Designing a minibinder against 8-oxo-dGTP diphosphatase

Our target is 8-oxo-dGTP diphosphatase from Lactobacillales.

Target sequence: MKEINVVGAIMIKNNEVFCCQRPFDKTLGGLWEFPGGKIEKNETEEKALYREIVEELECEIQNLNFFERTSYVYDFGKVNLSTFTCEIVTGEPVLTEHLDAKWLPYHKLDTVDWAPADIPIVKKLMTIDDVRNGYDK

Starting binder: QELTPEELLEAIARRLRQIREIERRLPRGSRAARFVREKRRKFNFQFADLIEQQDPDALRRLLREVEAFVRYARENFQ

In silico complex, binder last:
Amino acid sequence: MKEINVVGAIMIKNNEVFCCQRPFDKTLGGLWEFPGGKIEKNETEEKALYREIVEELECEIQNLNFFERTSYVYDFGKVNLSTFTCEIVTGEPVLTEHLDAKWLPYHKLDTVDWAPADIPIVKKLMTIDDVRNGYDK
Amino acid sequence: QELTPEELLEAIARRLRQIREIERRLPRGSRAARFVREKRRKFNFQFADLIEQQDPDALRRLLREVEAFVRYARENFQ
């Protein structure tokens, strides 16, 4: 089974998460994802993430903290996704490749149709929000 | 004769792709498209949990469920 190692940015601003929609003409087109991409040879996960965010969103990020690593099996291969929380240094993201994007509060992350590999990350983020906001009712 | 855990994973992944293909052929925003999307999303959540656990019995059950849904969808939604 082919393995694909990718990084994803959980960009947080004002208690919202930046979510991106894949172009329709790409694999998993129209589904939503954390922005990022494949790790290149001899590249660290953090370097890959910095590079991908500049390429995809024309912005710089800071305060990368490892969040979660997960795997998902697609018919084209096994995706190993490493995610980091981070912040934008300045400005707003500019979409160079993605079809659309949204800033969503944690409790609304499930209102978009996530790529399957990102689902465990989304679940974890929403669980943290439940504890913080007291959704025990 | 019995599928290995890896073969089960691949078989489920193929069925989930088939469900997505059926969904994309349906009119965008239709009740049928929403129904197929919701089933696909639930299956994806179930599958994500099972990839980590690799429980062969749970994987076999999920495979049967996704296969049944593919058959149902092909018969009812073209």

Every structure and outcome we discuss is a computed prediction, not a laboratory measurement.

1. We begin by changing the binder's Arg17 to Asn and Phe45 to Trp, and predicted affinity increases. On helix 2, Phe45 lies against the target's Ile119 and Lys123, while the larger tryptophan also reaches Asp110, Val122 and Met126. On helix 1, Asn17 gives up arginine's salt bridge to the target's Asp75. The broader packing may explain the gain, though the mutations come together and the binder also shifts position. This mutant becomes the parent sequence.

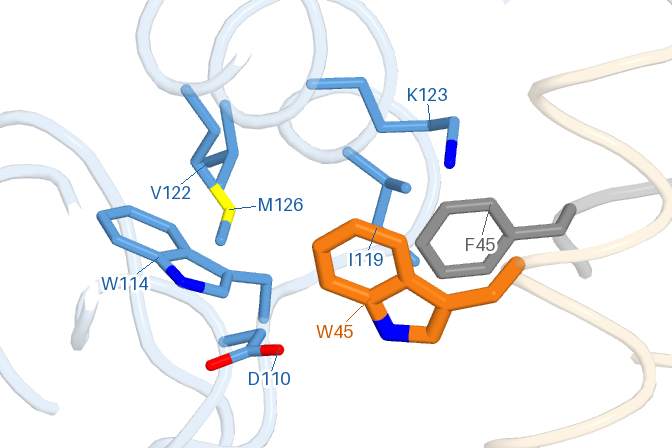
Phe45 to Trp, with the old side chain gray, the new one orange, and target residues including Ile119, Val122 and Lys123 blue. Throughout, dashed lines are the polar contacts of just the one model drawn; a bond that most other predictions lack is treated as absent in the text.

2. The mutant with Phe47 to Gln and Ala48 to Asp is predicted to lose a great deal of affinity. In the parent, these helix 2 residues cover the target's Tyr72, Ile119, Pro120 and Lys123. The mutant cannot be placed reliably, so its contacts are unknown. Burying polar groups against this largely nonpolar surface is probably costly.

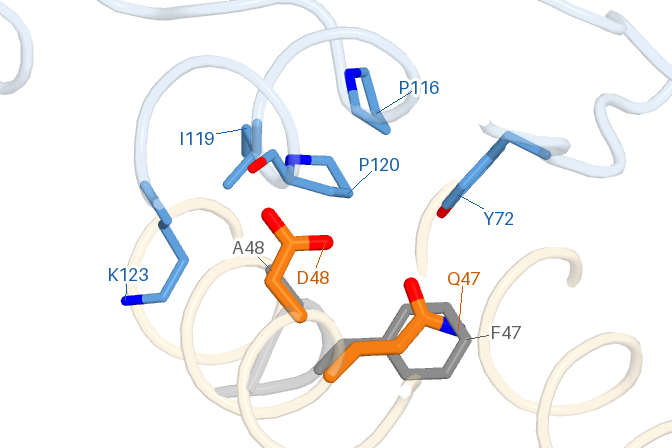
Phe47 to Gln and Ala48 to Asp, overlaid on the parent's pose near the target's Tyr72, Ile119 and Lys123.

3. Arg37 to Lys with Ala48 to Gly likely leaves complex formation unaffected. Either basic residue at 37 only grazes the target's Asp113. Glycine loosens the contact with Ile119, Pro120 and Lys123, while the binder's Trp45 and Asp49 gain contacts with Lys123, perhaps compensating. We keep the parent.

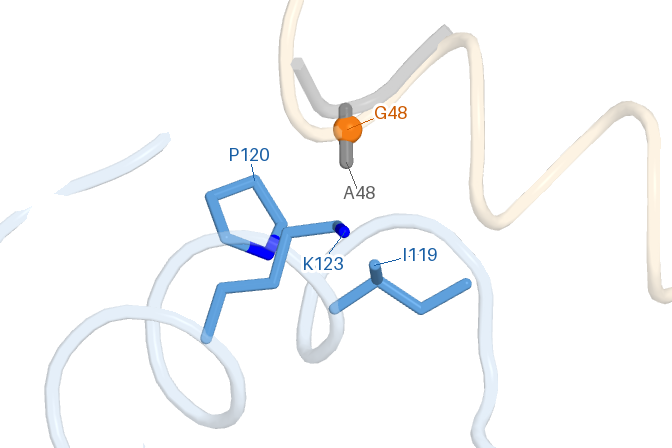
Ala48 to Gly beside the target's Ile119, Pro120 and Lys123.

4. Next come Asn17 to Pro and Arg28 to Lys: a probable impairment of binding. Position 17 has little contact with the target either way, but proline lacks the backbone NH that a helix needs and may distort helix 1. In the binder's loop, Lys28 loses arginine's contact with the target's Phe24. Either could be responsible.

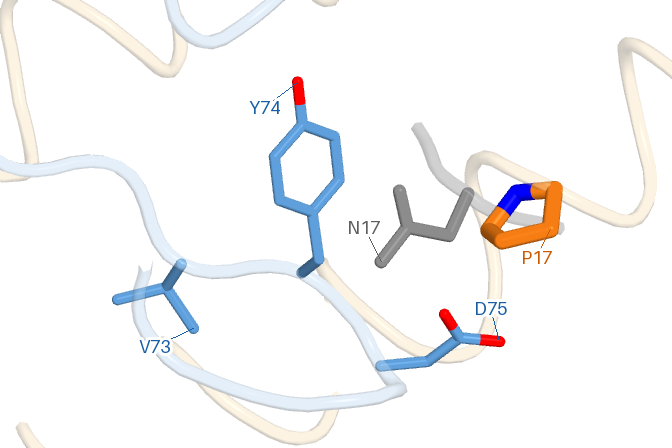
Asn17 to Pro near the target's Val73, Tyr74 and Asp75.

5. Following Arg41 to Val and Ala48 to His, predicted affinity falls sharply. Arg41, on helix 2, forms a salt bridge with the target's Asp113 and hydrogen bonds to the backbone of Asp110 and Val112. Valine can do neither. His48 adds contact with Tyr72 and a hydrogen bond to the Pro116 backbone, so these gains apparently cannot offset the loss, or histidine itself fits poorly.

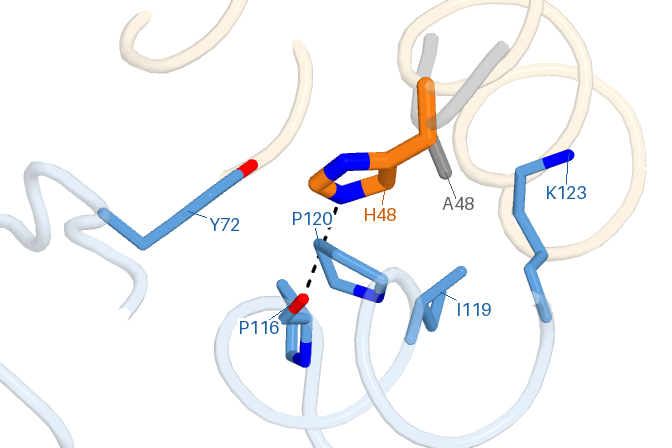
Ala48 to His among the target's Tyr72, Pro116, Ile119, Pro120 and Lys123.

6. The mutant with Arg20 to Phe and Ile51 to Met is expected to gain substantially in affinity. On helix 1, position 20 trades a hydrogen bond to the target's Gly29 backbone for packing against Leu28 as well as Leu31. On helix 2, flexible Met51 reaches the target's Tyr72, which isoleucine does not consistently touch in the parent. Both plausibly bury more nonpolar surface, and we cannot divide the credit. This is our new parent sequence.

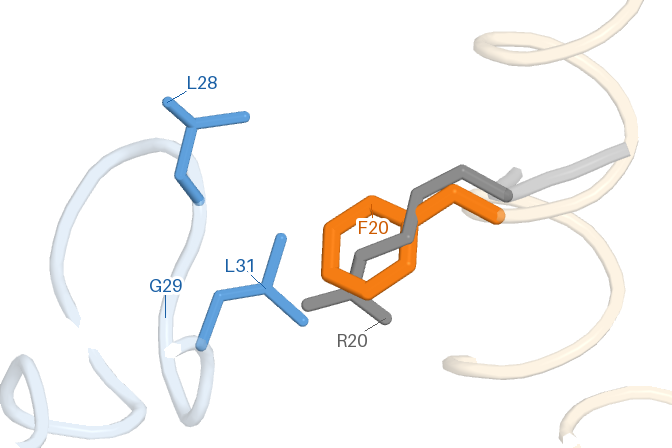
Arg20 to Phe beside the target's Leu28, Gly29 and Leu31.

7. Arg24 to Asn with Gln54 to Arg likely makes little difference to complex formation. Arg24, on helix 1, loses only a glancing contact with the target's Phe24 and Lys26. Loop position 54 stays clear of the target with either side chain. The parent stands.

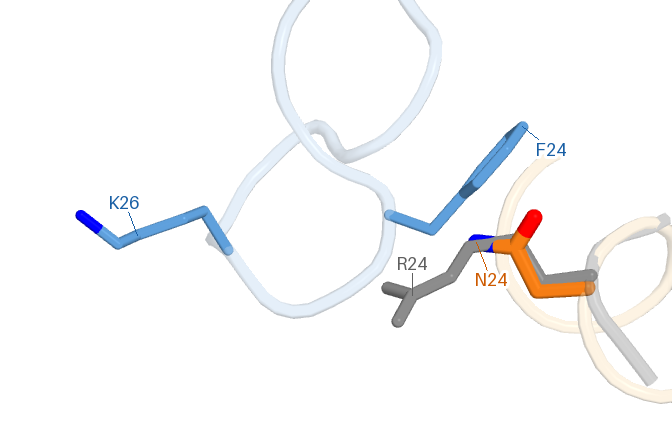
Arg24 to Asn near the target's Phe24 and Lys26.

8. Now take Phe20 to Trp and Trp45 to Tyr: probably a setback for binding. Trp20 meets the same two target leucines as phenylalanine. Tyr45 keeps Ile119 and Lys123 but loses Asp110 and Val122, and the binder's Ala48 slips off Ile119. Reduced coverage is a reasonable explanation, although the extra bulk at 20 could contribute.

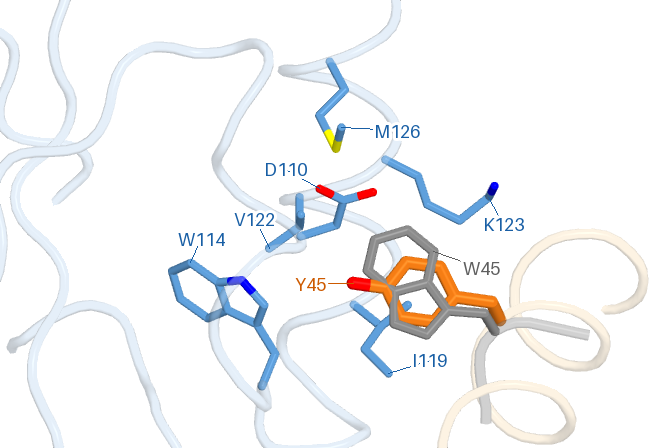
Trp45 to Tyr against the target's Asp110, Ile119, Val122 and Lys123.

9. With Ala68 to Gly and Ala73 to Val, modelled affinity is maintained. Both positions sit on the binder's helix 3, away from the target before and after. Glycine and valine suit helices less well than alanine, but no penalty shows here. Neither mutation is kept.

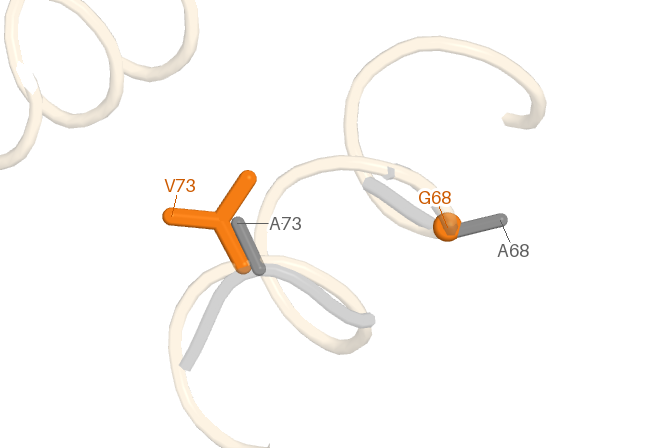
Ala68 to Gly and Ala73 to Val, with no target residue close enough to draw.

10. The mutant with Asn17 to Arg and Phe20 to Tyr is predicted to bind much more weakly. Yet Arg17 restores the salt bridge to the target's Asp75, and Tyr20 keeps both leucines while adding a hydrogen bond to the Gly29 backbone. The binder's Ala48 does lose touch with Lys123, but the contacts do not explain so large a drop. Added polar interactions are no guarantee of improvement.

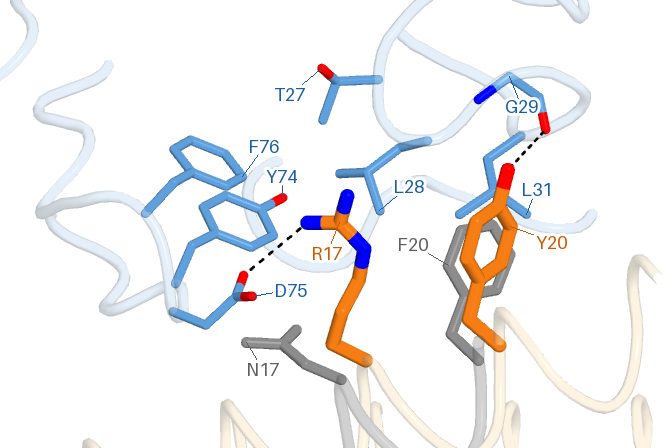
Asn17 to Arg and Phe20 to Tyr near the target's Leu28, Gly29, Leu31 and Asp75.

11. Phe20 to Met with Arg40 to Ile likely disfavors complex formation strongly. Met20 leaves the target's leucine pair for Tyr74 and Pro116. On helix 2, Ile40 loses arginine's salt bridge to the target's Asp113, and neighboring Arg41 stops packing against that aspartate. Two separate anchors seem to weaken at once.

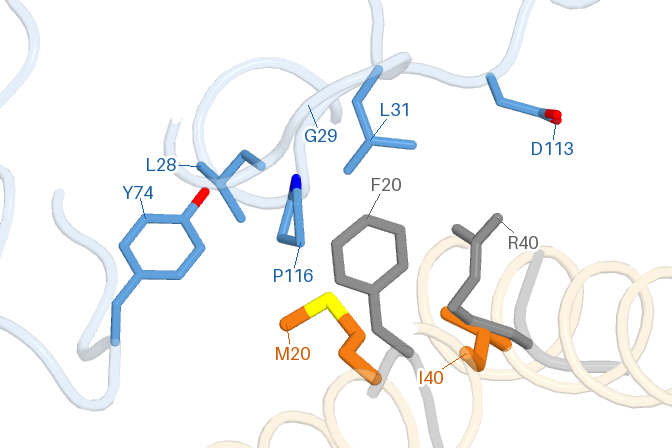
Phe20 to Met and Arg40 to Ile amid the target's Leu28, Leu31, Tyr74, Asp113 and Pro116.

12. For Asn17 to Ser and Phe20 to Ala, the prediction is impaired binding. Serine only brushes the target's Asp75, which asparagine rests against in the parent, and alanine is too short to reach Leu28 and Leu31. The lost packing probably matters. Still, this mutant suffers less than those carrying Tyr20 or Met20, so their partner mutations may share the blame.

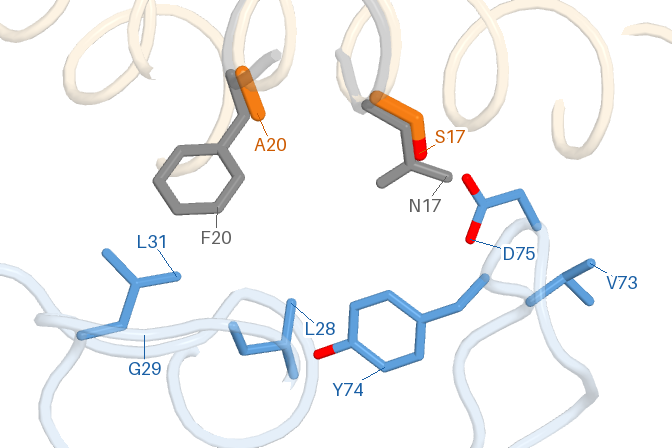
Asn17 to Ser and Phe20 to Ala facing the target's Leu28, Leu31 and Asp75.

13. After Leu26 to Val and Phe47 to Leu, computed affinity holds steady. Position 26, in a binder loop, has no lasting target contact with either residue. Leu47 covers the target's Tyr72 as phenylalanine does, suggesting that a nonpolar side chain suffices without an aromatic ring. We stay with the parent.

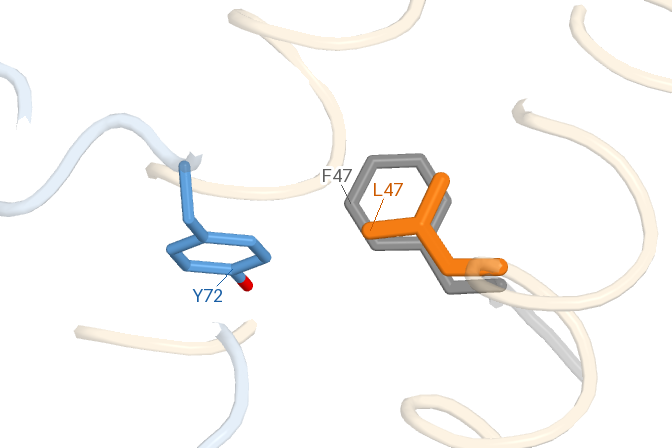
Phe47 to Leu, from the Val26 mutant, beside the target's Tyr72.

14. The mutant with Leu26 to Ala and Phe47 to Leu is expected to keep the parent's affinity. Ala26 also stays off the target, and Leu47 again meets Tyr72. The binder's Met51 picks up the target's Pro120 without evident benefit. Leucine thus looks acceptable at 47 in both backgrounds, but the parent is unchanged.

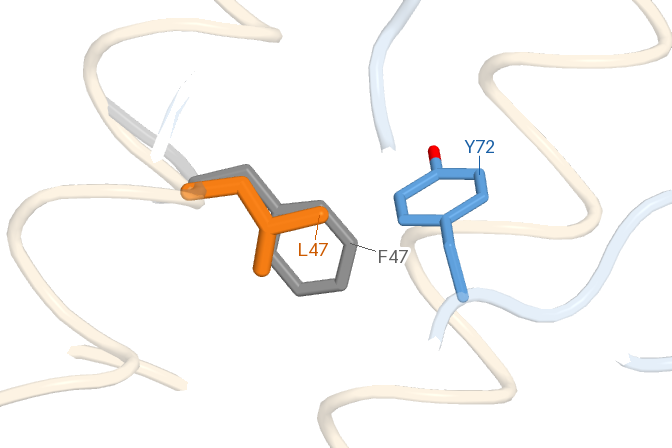
Phe47 to Leu, from the Ala26 mutant, beside the target's Tyr72.

15. Arg37 to Gln with Arg40 to Tyr likely disfavors complex formation. Position 37 remains marginal. Tyr40 exchanges the salt bridge to the target's Asp113 for contact with Leu31, while the binder's Arg41 loses its packing on Asp113 and its hydrogen bond to Val112. As with Ile40, replacing Arg40 seems to unsettle its neighbor too.

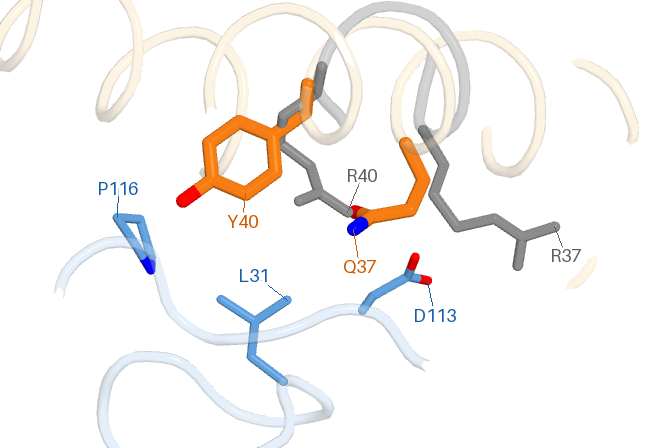
Arg37 to Gln and Arg40 to Tyr near the target's Leu31, Asp113 and Pro116.

16. Consider Arg14 to Leu and Asn17 to Gln: probably a wash for binding. On helix 1, Leu14 sits against the target's Asp75 more closely than arginine, though it offers no complementary charge. Gln17 keeps asparagine's contact with the same residue, so either amide appears acceptable.

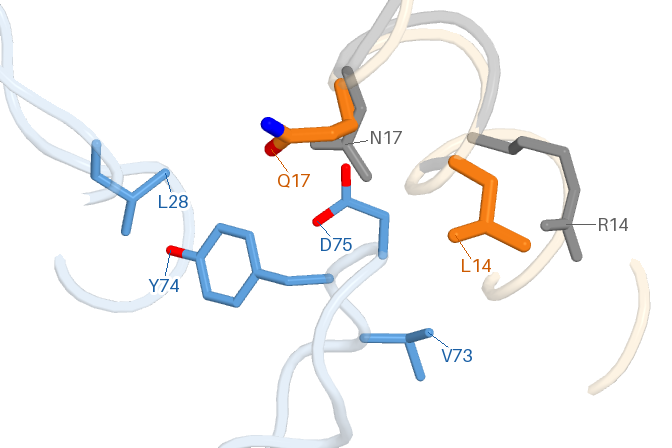
Arg14 to Leu and Asn17 to Gln near the target's Val73, Tyr74 and Asp75.

Our best design is therefore mutant 6, carrying Arg17 to Asn, Arg20 to Phe, Phe45 to Trp and Ile51 to Met. It is predicted to bind far better than the starting binder, with a confidently modelled interface.

Final binder: QELTPEELLEAIARRLNQIFEIERRLPRGSRAARFVREKRRKFNWQFADLMEQQDPDALRRLLREVEAFVRYARENFQ

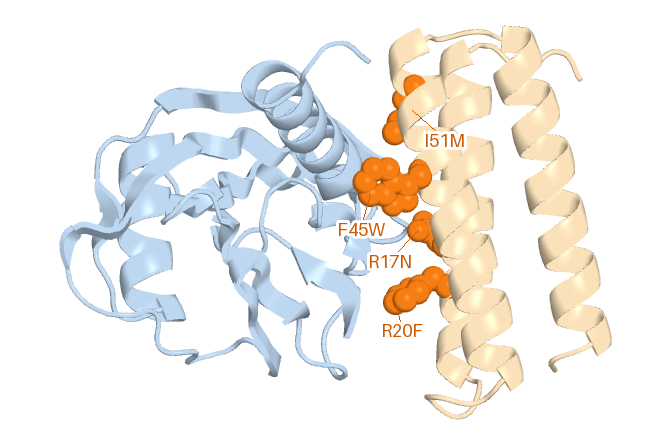
The final complex, with the target pale blue, the binder pale orange and the mutated side chains as orange spheres.

So what does this target want? Because our mutations come in pairs, single-position preferences remain inferences. The predictions favor nonpolar packing: phenylalanine at binder position 20 against the target's Leu28 and Leu31, tryptophan at 45 across Ile119, Val122 and Lys123, and methionine at 51 with phenylalanine or leucine at 47 against Tyr72. They favor a small residue at 48 and a neutral amide at 17, beside the target's Asp75. Charge is favored around the target's Asp113, which the binder's Arg40 and Arg41 both engage.

The predictions argue against removing those arginines, placing polar residues at 47 and 48, putting proline in helix 1, or replacing Phe20 or Trp45, even with another aromatic. Binder positions 24, 26, 54, 68 and 73 tolerate the changes tried, with no predicted gain.